Target, a ferric uptake regulation protein from Thioalkalivibrio: MTSTAHSHSPADIDQALADAERVCTRRGARLTEQRRRILEQILRTDGVIKAYDLIHALSSDDHSIKPPTVYRTLAFLLEQGLIHRIESLNGFVACSHPGERHESALMICDGCGQITEFHTPEPATQALEAQATAQGFAIDSRMVELHGHCADCRNA

Starting design, a 63-residue minibinder: VSIEEEVDELARRLGRNRGNRRAARALWRLMRRDDEAWDALFEFVRKLGEDGDSWFFSLLRYR

Predicted structure:
């Protein structure tokens, strides 16, 4: 199981963007310059970023991005598996392992906002599926968001 | 009937009832076909205020 904090150095951001471009190309899609700029802004954000924050951050220079384009791009980035939507916070984080077919779980620190991603362990997935099957329920989608406190915030 | 009017009609049917799967799928077919549909949909999202993002992103499951 791999867990990754959602905070990046500049070199890690360049690598993540290169990885994202390879994922898009493999899927027959294109990481255009505008899509790249939005993904880069998400990668530069410690913690979650909301659509409004992206619009605000990207409308302050000569190459401002219009709000509908931000929404369209977020839909694209979600479709390509390059970002995750955090339902409980109505926001987004970059995916730590783009291009891999996996179900992610997120740990969200309510003290500092740190977000850690990990692959949902297969025994946990199987337990949920067994419970749903026992009730005749078909699972169409699943999102695991864990709210709590990281080691540092637990002791504050 | 303009793309703008079609999007607005479908979005209005979806309103606060995002469970209208037929309307949601029709909307996403328009969104894939026409760039003007994105402008129209954003205007609807903007009018919803604070609820707009949750409404919009919940509809992605019907693409």
């Amino acid at each position: 199981m791999t867990s990754t904090a959602h905070s990046h150095s500049p070199a890690d951001i360049d690598q993540a963007l290169a990885d994202a471009e390879r994922v898009c190309t493999r899927r027959g899609a294109r990481l255009t310059e505008q899509r790249r700029r939005i993904l880069e802004q998400i990668l530069r954000t410690d913690g979650v970023i909301k659509a409004y924050d992206l619009i605000h951050a990207l409308s302050s220079d000569d190459h401002s991005i219009k709000p509908p384009t931000v929404y369209r791009t977020l839909a694209f980035l979600l479709e390509q598996g390059l970002i995750h939507r955090i339902e409980s916070l109505n926001g987004f984080v970059a995916c730590s392992h783009p291009g891999e077919r996996h179900e992610s779980a997120l740990m969200i620190c309510d003290g500092c906002g740190q977000i850690t991603e990990f692959h949902t362990p297969e025994p946990a997935t199987q337990a949920l599926e067994a419970q749903a099957t026992a009730q005749g329920f078909a699972i169409d989608s699943r999102m695991v968001e864990l709210h709590g406190h990281c080691a540092d915030c637990r002791n504050a | 009937v303009s793309i703008e009017e079609e999007v607005d009609e479908l979005a209005r049917r979806l309103g606060r009832n995002r469970g209208n799967r037929r309307a949601a799928r029709a909307l996403w077919r328009l969104m894939r076909r026409d760039d003007e549909a994105w402008d129209a949909l954003f205007e609807f999202v903007r009018k919803l205020g604070e609820d707009g993002d949750s409404w919009f992103f919940s509809l992605l499951r019907y693409r």

The site combined a target helix, bearing Pro67, Pro68, Tyr71, Arg72, Leu74, Ala75, Leu78 and Glu79, with neighbouring strands bearing Arg85 and Phe92. The binder met it with helices 3 and 4, wrapping Phe42, Phe56 and Phe57 around the target's Tyr71 and pairing Asp35 with its Arg72. Every structure and binding effect described here was computed, not measured. Each round mutated the template, the best binder so far, and was compared with it.

## Round 1

With p.Leu60Phe in helix 4, computed binding went down. Leucine had rested on the target's Ala75, and phenylalanine reached Leu78 too. New salt bridges formed elsewhere, but binder Arg63 lost its hydrogen bond to the Ala75 backbone. The rigid ring may have fitted poorly, and it was dropped.

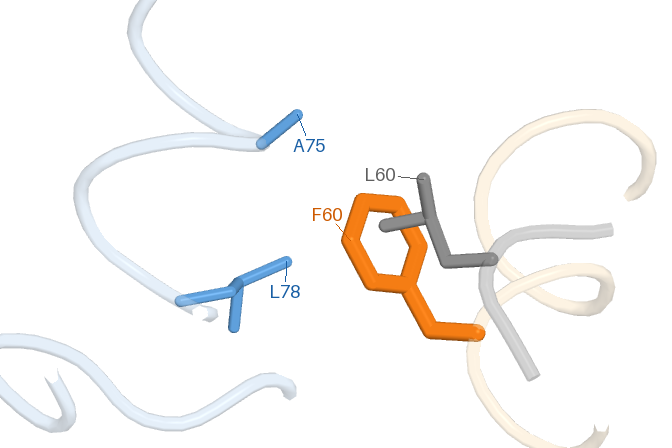
p.Leu60Phe beside target Ala75 and Leu78, with the old side chain gray, the new one orange and target residues blue. Dashes in these pictures mark polar contacts in a single prediction; the text follows the consensus of the predictions, so the two can differ.

## Round 2

The helix 4 mutation p.Phe56Met was predicted to bind better and entered the template. Both side chains lay against the target's Tyr71, but the pose shifted. Binder Val45, Asp53 and Phe57 stopped packing on that ring. Phe57 gained a backbone hydrogen bond to target Arg85 and contact with Glu87, while binder Trp28 reached Ala75. Flexible methionine perhaps allowed this resettling.

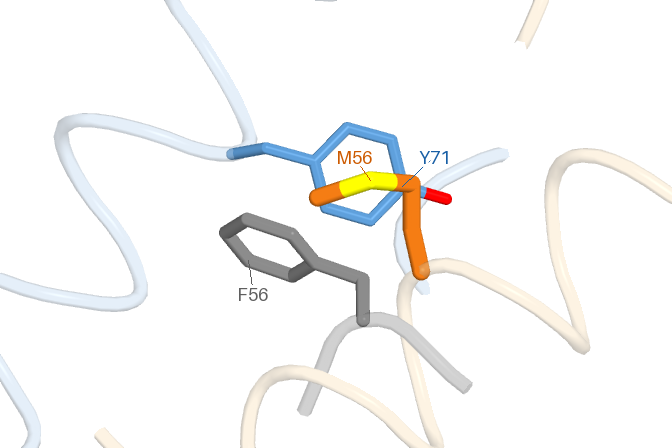
p.Phe56Met beside target Tyr71.

## Round 3

Together, p.Trp38Tyr and p.Phe42Leu in helix 3 made the modelled interaction far weaker, and were discarded. Trp38 had covered the target's Tyr71 and Arg72, and Phe42 its Pro67, Pro68 and Tyr71. The variant could not be placed reliably. Broad rings stack well on prolines and arginines, so shrinking both probably cost useful surface.

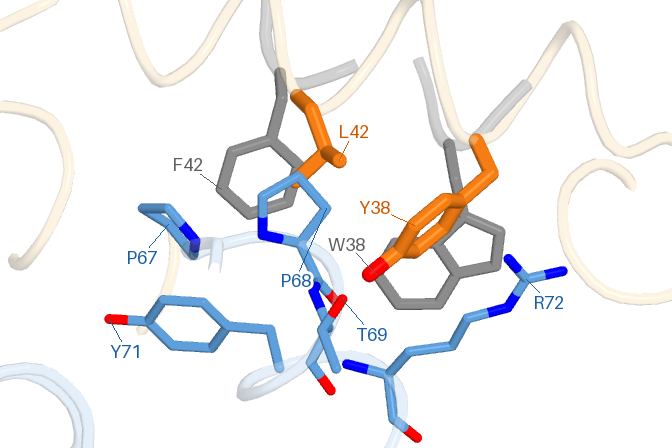
p.Trp38Tyr and p.Phe42Leu, overlaid on the template's pose, with target Pro67, Pro68, Tyr71 and Arg72.

## Round 4

Computed binding stayed about level with p.Asp53Ser and p.Arg61Ala in helix 4, so the template stood. Serine gave up aspartate's hydrogen bond to the target's Tyr71, while alanine still touched its Arg85. A new salt bridge from binder Arg32 to target Glu79 may have compensated.

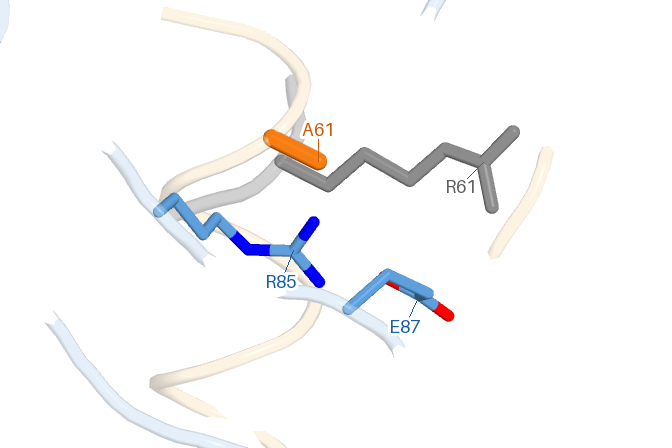
p.Arg61Ala beside target Arg85 and Glu87.

## Round 5

The variant with p.Arg32Met in helix 2 and p.Phe42Tyr in helix 3 was predicted to bind worse and was set aside. Unlike arginine, Met32 engaged the target's Arg72, but binder Trp38 lost its hold there. Tyr42 left the target prolines and only grazed Tyr71. Either mutation could have disturbed this packing.

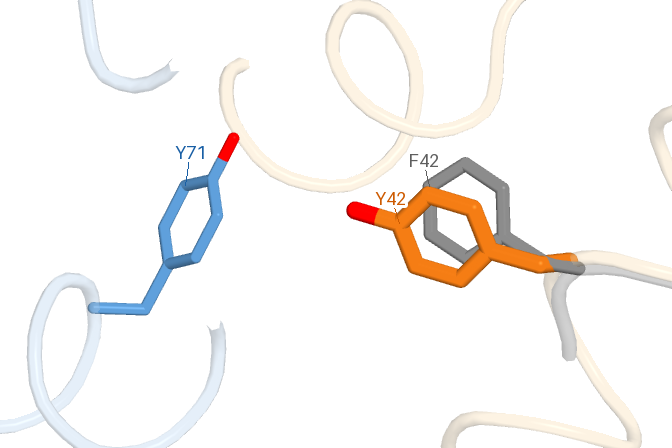
p.Phe42Tyr beside target Tyr71, with the old binder overlaid on the new pose.

## Round 6

The modelled interaction grew stronger with p.Met31Leu in helix 2, which was kept. Neither side chain made lasting contact with the target, so the interface offered no explanation. Leucine may have steadied the binder's own fold.

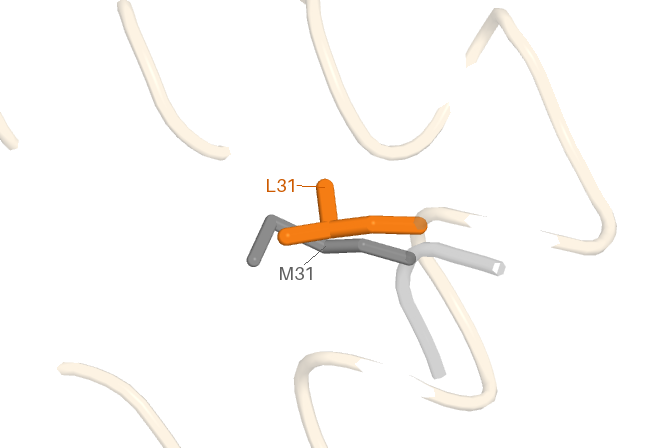
p.Met31Leu, with no target residue near enough to show.

## Round 7

Combining p.Asp35Glu and p.Phe42Gln in helix 3, p.Glu50Leu in a loop and p.Phe57Leu in helix 4 sent computed binding far down. No dependable pose emerged, and the template stayed. Asp35 had only brushed the target and Glu50 had no stable contact. Phe42, however, had covered the target prolines, and Phe57 had lain among Arg85, Glu87, Asn90, Gly91 and Phe92. Losing these rings was a plausible, unseparated cause.

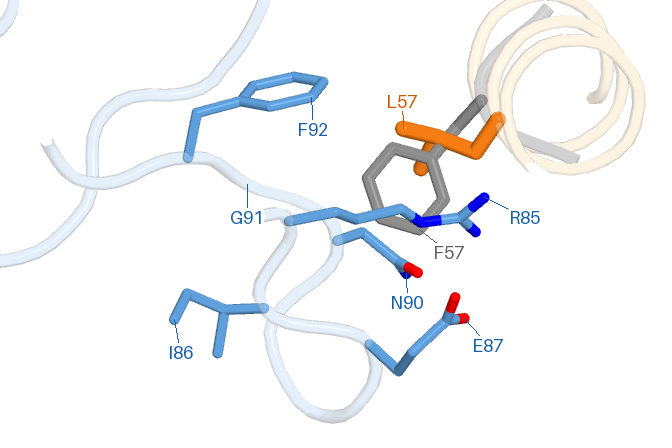
p.Phe57Leu among target Arg85, Glu87, Asn90, Gly91 and Phe92.

## Round 8

On its own, p.Ser54Arg in helix 4 left predicted binding essentially unchanged and was not retained. Neither serine nor the longer, positive arginine found a steady partner on the target.

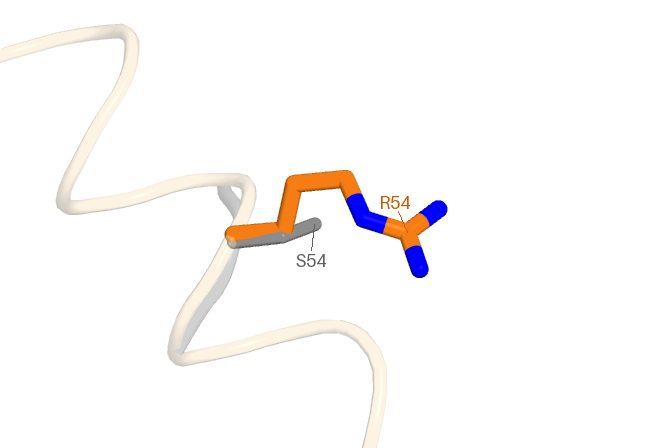
p.Ser54Arg, with no target residue close enough to draw.

## Round 9

Computed binding went up with p.Asp53Tyr and p.Ser58Trp in helix 4, giving a new template. Position 53 exchanged its hydrogen bond to the target's Tyr71 for packing against Tyr52. Trp58, like serine, merely skimmed target Arg85, while binder Trp38 gained Ala75. The added packing may have helped, though neither mutation was tested alone.

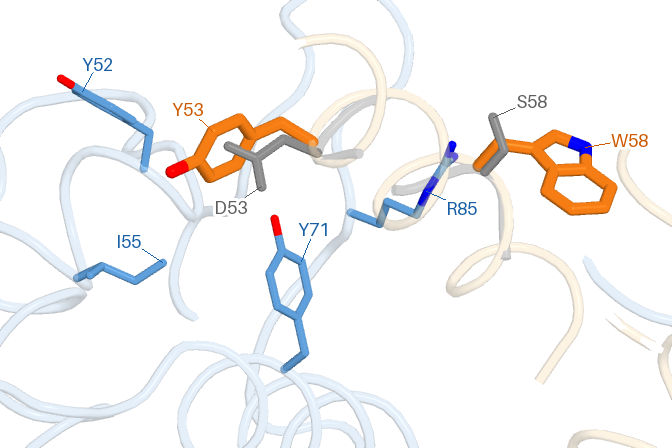
p.Asp53Tyr and p.Ser58Trp near target Tyr52, Tyr71 and Arg85.

## Round 10

The pair p.Tyr53Gln in helix 4 and p.Arg63Leu in the terminal loop was predicted to bind about as well, and was not adopted. Glutamine still lay on the target's Tyr52, suggesting that no ring was needed. Leu63 settled against target Ala75, Leu78 and Glu79, where arginine had made only glancing contact, but binder Trp38 lost Ala75.

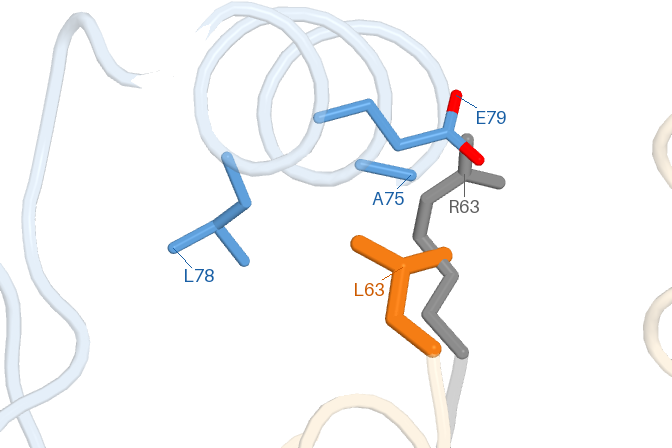
p.Arg63Leu beside target Ala75, Leu78 and Glu79.

## Round 11

With p.Phe42Tyr in helix 3 and p.Leu60Tyr in helix 4, the modelled interaction became far weaker, and both were dropped. No trustworthy pose remained. Phe42 had covered the target prolines, and Leu60 had nestled among Tyr71, Ala75, Leu78 and Phe92. Read alongside round 1, this suggested that an aromatic ring crowded position 60.

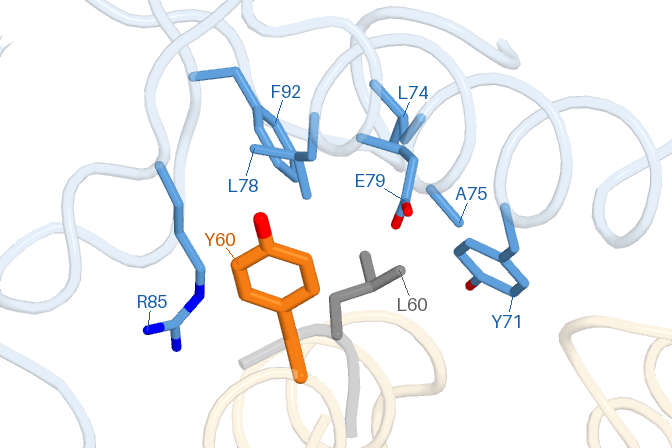
p.Leu60Tyr among target Tyr71, Ala75, Leu78 and Phe92.

## Round 12

Helix 3 received p.Phe42Tyr and p.Arg46Lys, and helix 4 received p.Tyr53Glu and p.Ser54Arg. Computed binding rose, and all were carried forward. Glu53 kept the packing on the target's Tyr52 and added hydrogen bonds with the backbone at Ala51 and Tyr52, whose amides plausibly suited a carboxylate. Arg54, without a partner in round 8, now hydrogen-bonded to target Asn90.

Tyr42 preserved phenylalanine's contacts, showing that tyrosine could fit. Position 46 remained out of steady contact, and binder Leu60 lost target Tyr71. The new hydrogen bonds likely helped, but no single mutation could be credited.

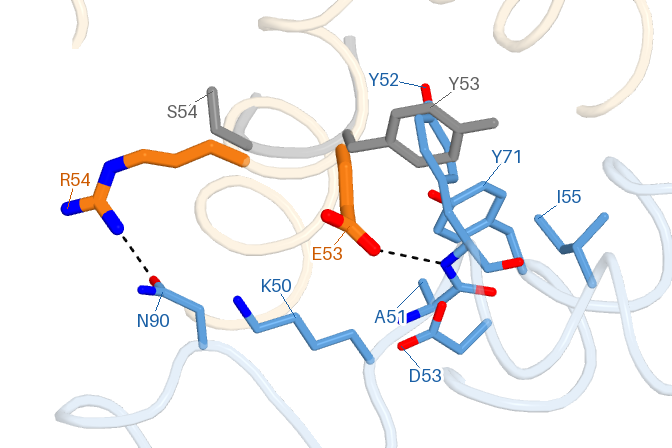
p.Tyr53Glu and p.Ser54Arg near target Ala51, Tyr52 and Asn90.

## Round 13

The loop mutation p.Arg63Ala made little difference to computed binding and was left out. Alanine lost arginine's hydrogen bond to the target's Leu78 backbone but touched Ala75 and Leu78, while binder Leu60 reached Leu74. That bond appeared dispensable.

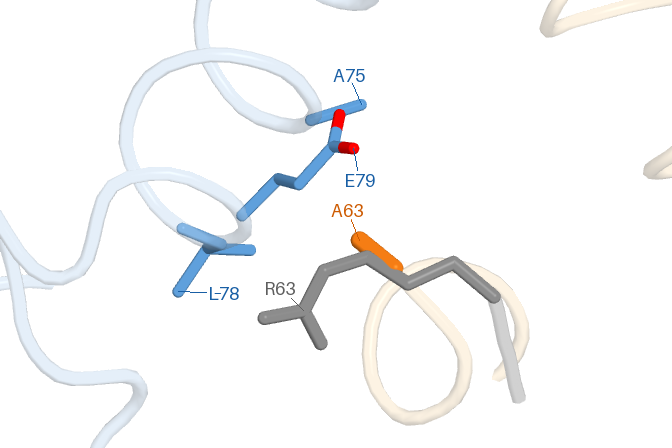
p.Arg63Ala beside target Ala75, Leu78 and Glu79.

## Round 14

The modelled interaction held steady with p.Arg21Glu and p.Ala26Arg in helix 2, and the template remained. Neither position engaged the target before or after, which probably explained why the altered charges were tolerated.

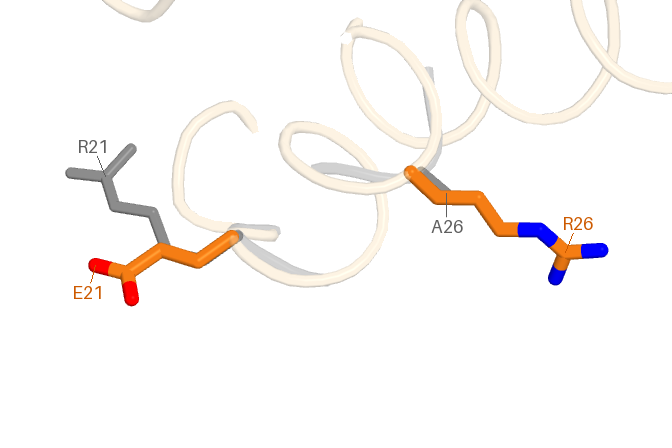
p.Arg21Glu and p.Ala26Arg, with no target residue near enough to show.

## Round 15

Predicted binding fell with p.Asp39Leu in helix 3, which was not kept. Leucine packed against the target's Pro68, which aspartate had scarcely reached, but binder Asp35 stopped packing on Arg72. Removing a negative charge near that arginine may have outweighed the hydrophobic gain.

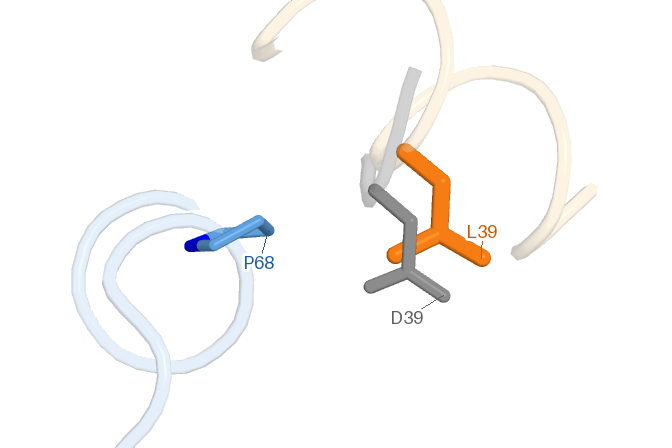
p.Asp39Leu beside target Pro68.

## Round 16

With p.Glu4Ala in helix 1 and p.Leu60Met in helix 4, computed binding barely moved, and neither was adopted. Position 4 had no regular target contact either way. Methionine kept the target's Ala75 and Leu78 and traded Phe92 for Tyr71, apparently adapting where rings had not.

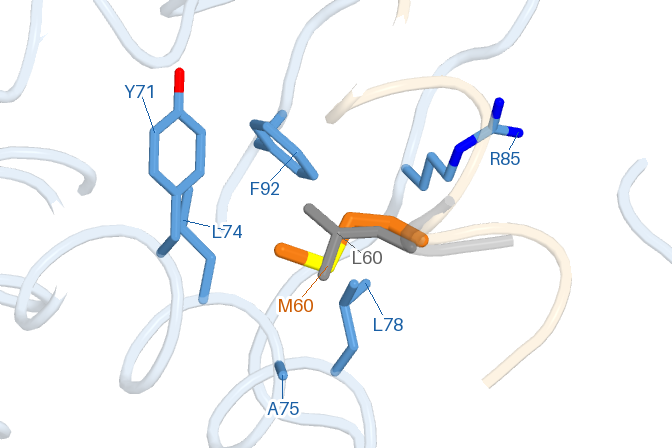
p.Leu60Met among target Tyr71, Ala75, Leu78 and Phe92.

## The design and its target

The best design came from round 12. It had a confidently modelled interface and was predicted to bind far better than the start.

Final sequence: VSIEEEVDELARRLGRNRGNRRAARALWRLLRRDDEAWDALYEFVKKLGEDGERWMFWLLRYR

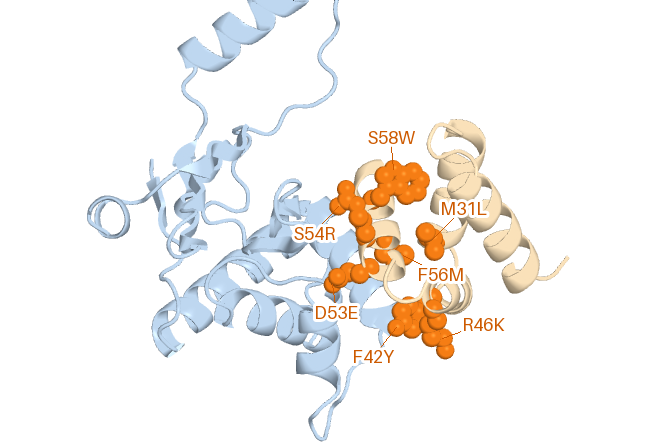
The final complex, with the target pale blue, the binder pale orange and side chains differing from the start as orange spheres.

The predictions favored broad aromatic side chains against the target's helix: binder Trp38 over Tyr71, Arg72 and Ala75, and phenylalanine or tyrosine at 42 over the prolines. Binder Phe57 covered the target's strands. Variants that shrank or removed these rings fared badly, although always with several mutations at once.

Elsewhere, the models favored non-aromatic hydrophobes: methionine at 56 against target Tyr71, leucine or methionine at 60 against Ala75 and Leu78, and leucine at 31, outside the interface. Polar contacts completed the best design, with binder Asp35 at target Arg72, Glu53 at the Ala51–Tyr52 backbone and Arg54 at Asn90. Position 63 was permissive. The predictions argued against rings at 60 and leucine in place of Asp39, both of which weakened computed binding even when a new contact appeared.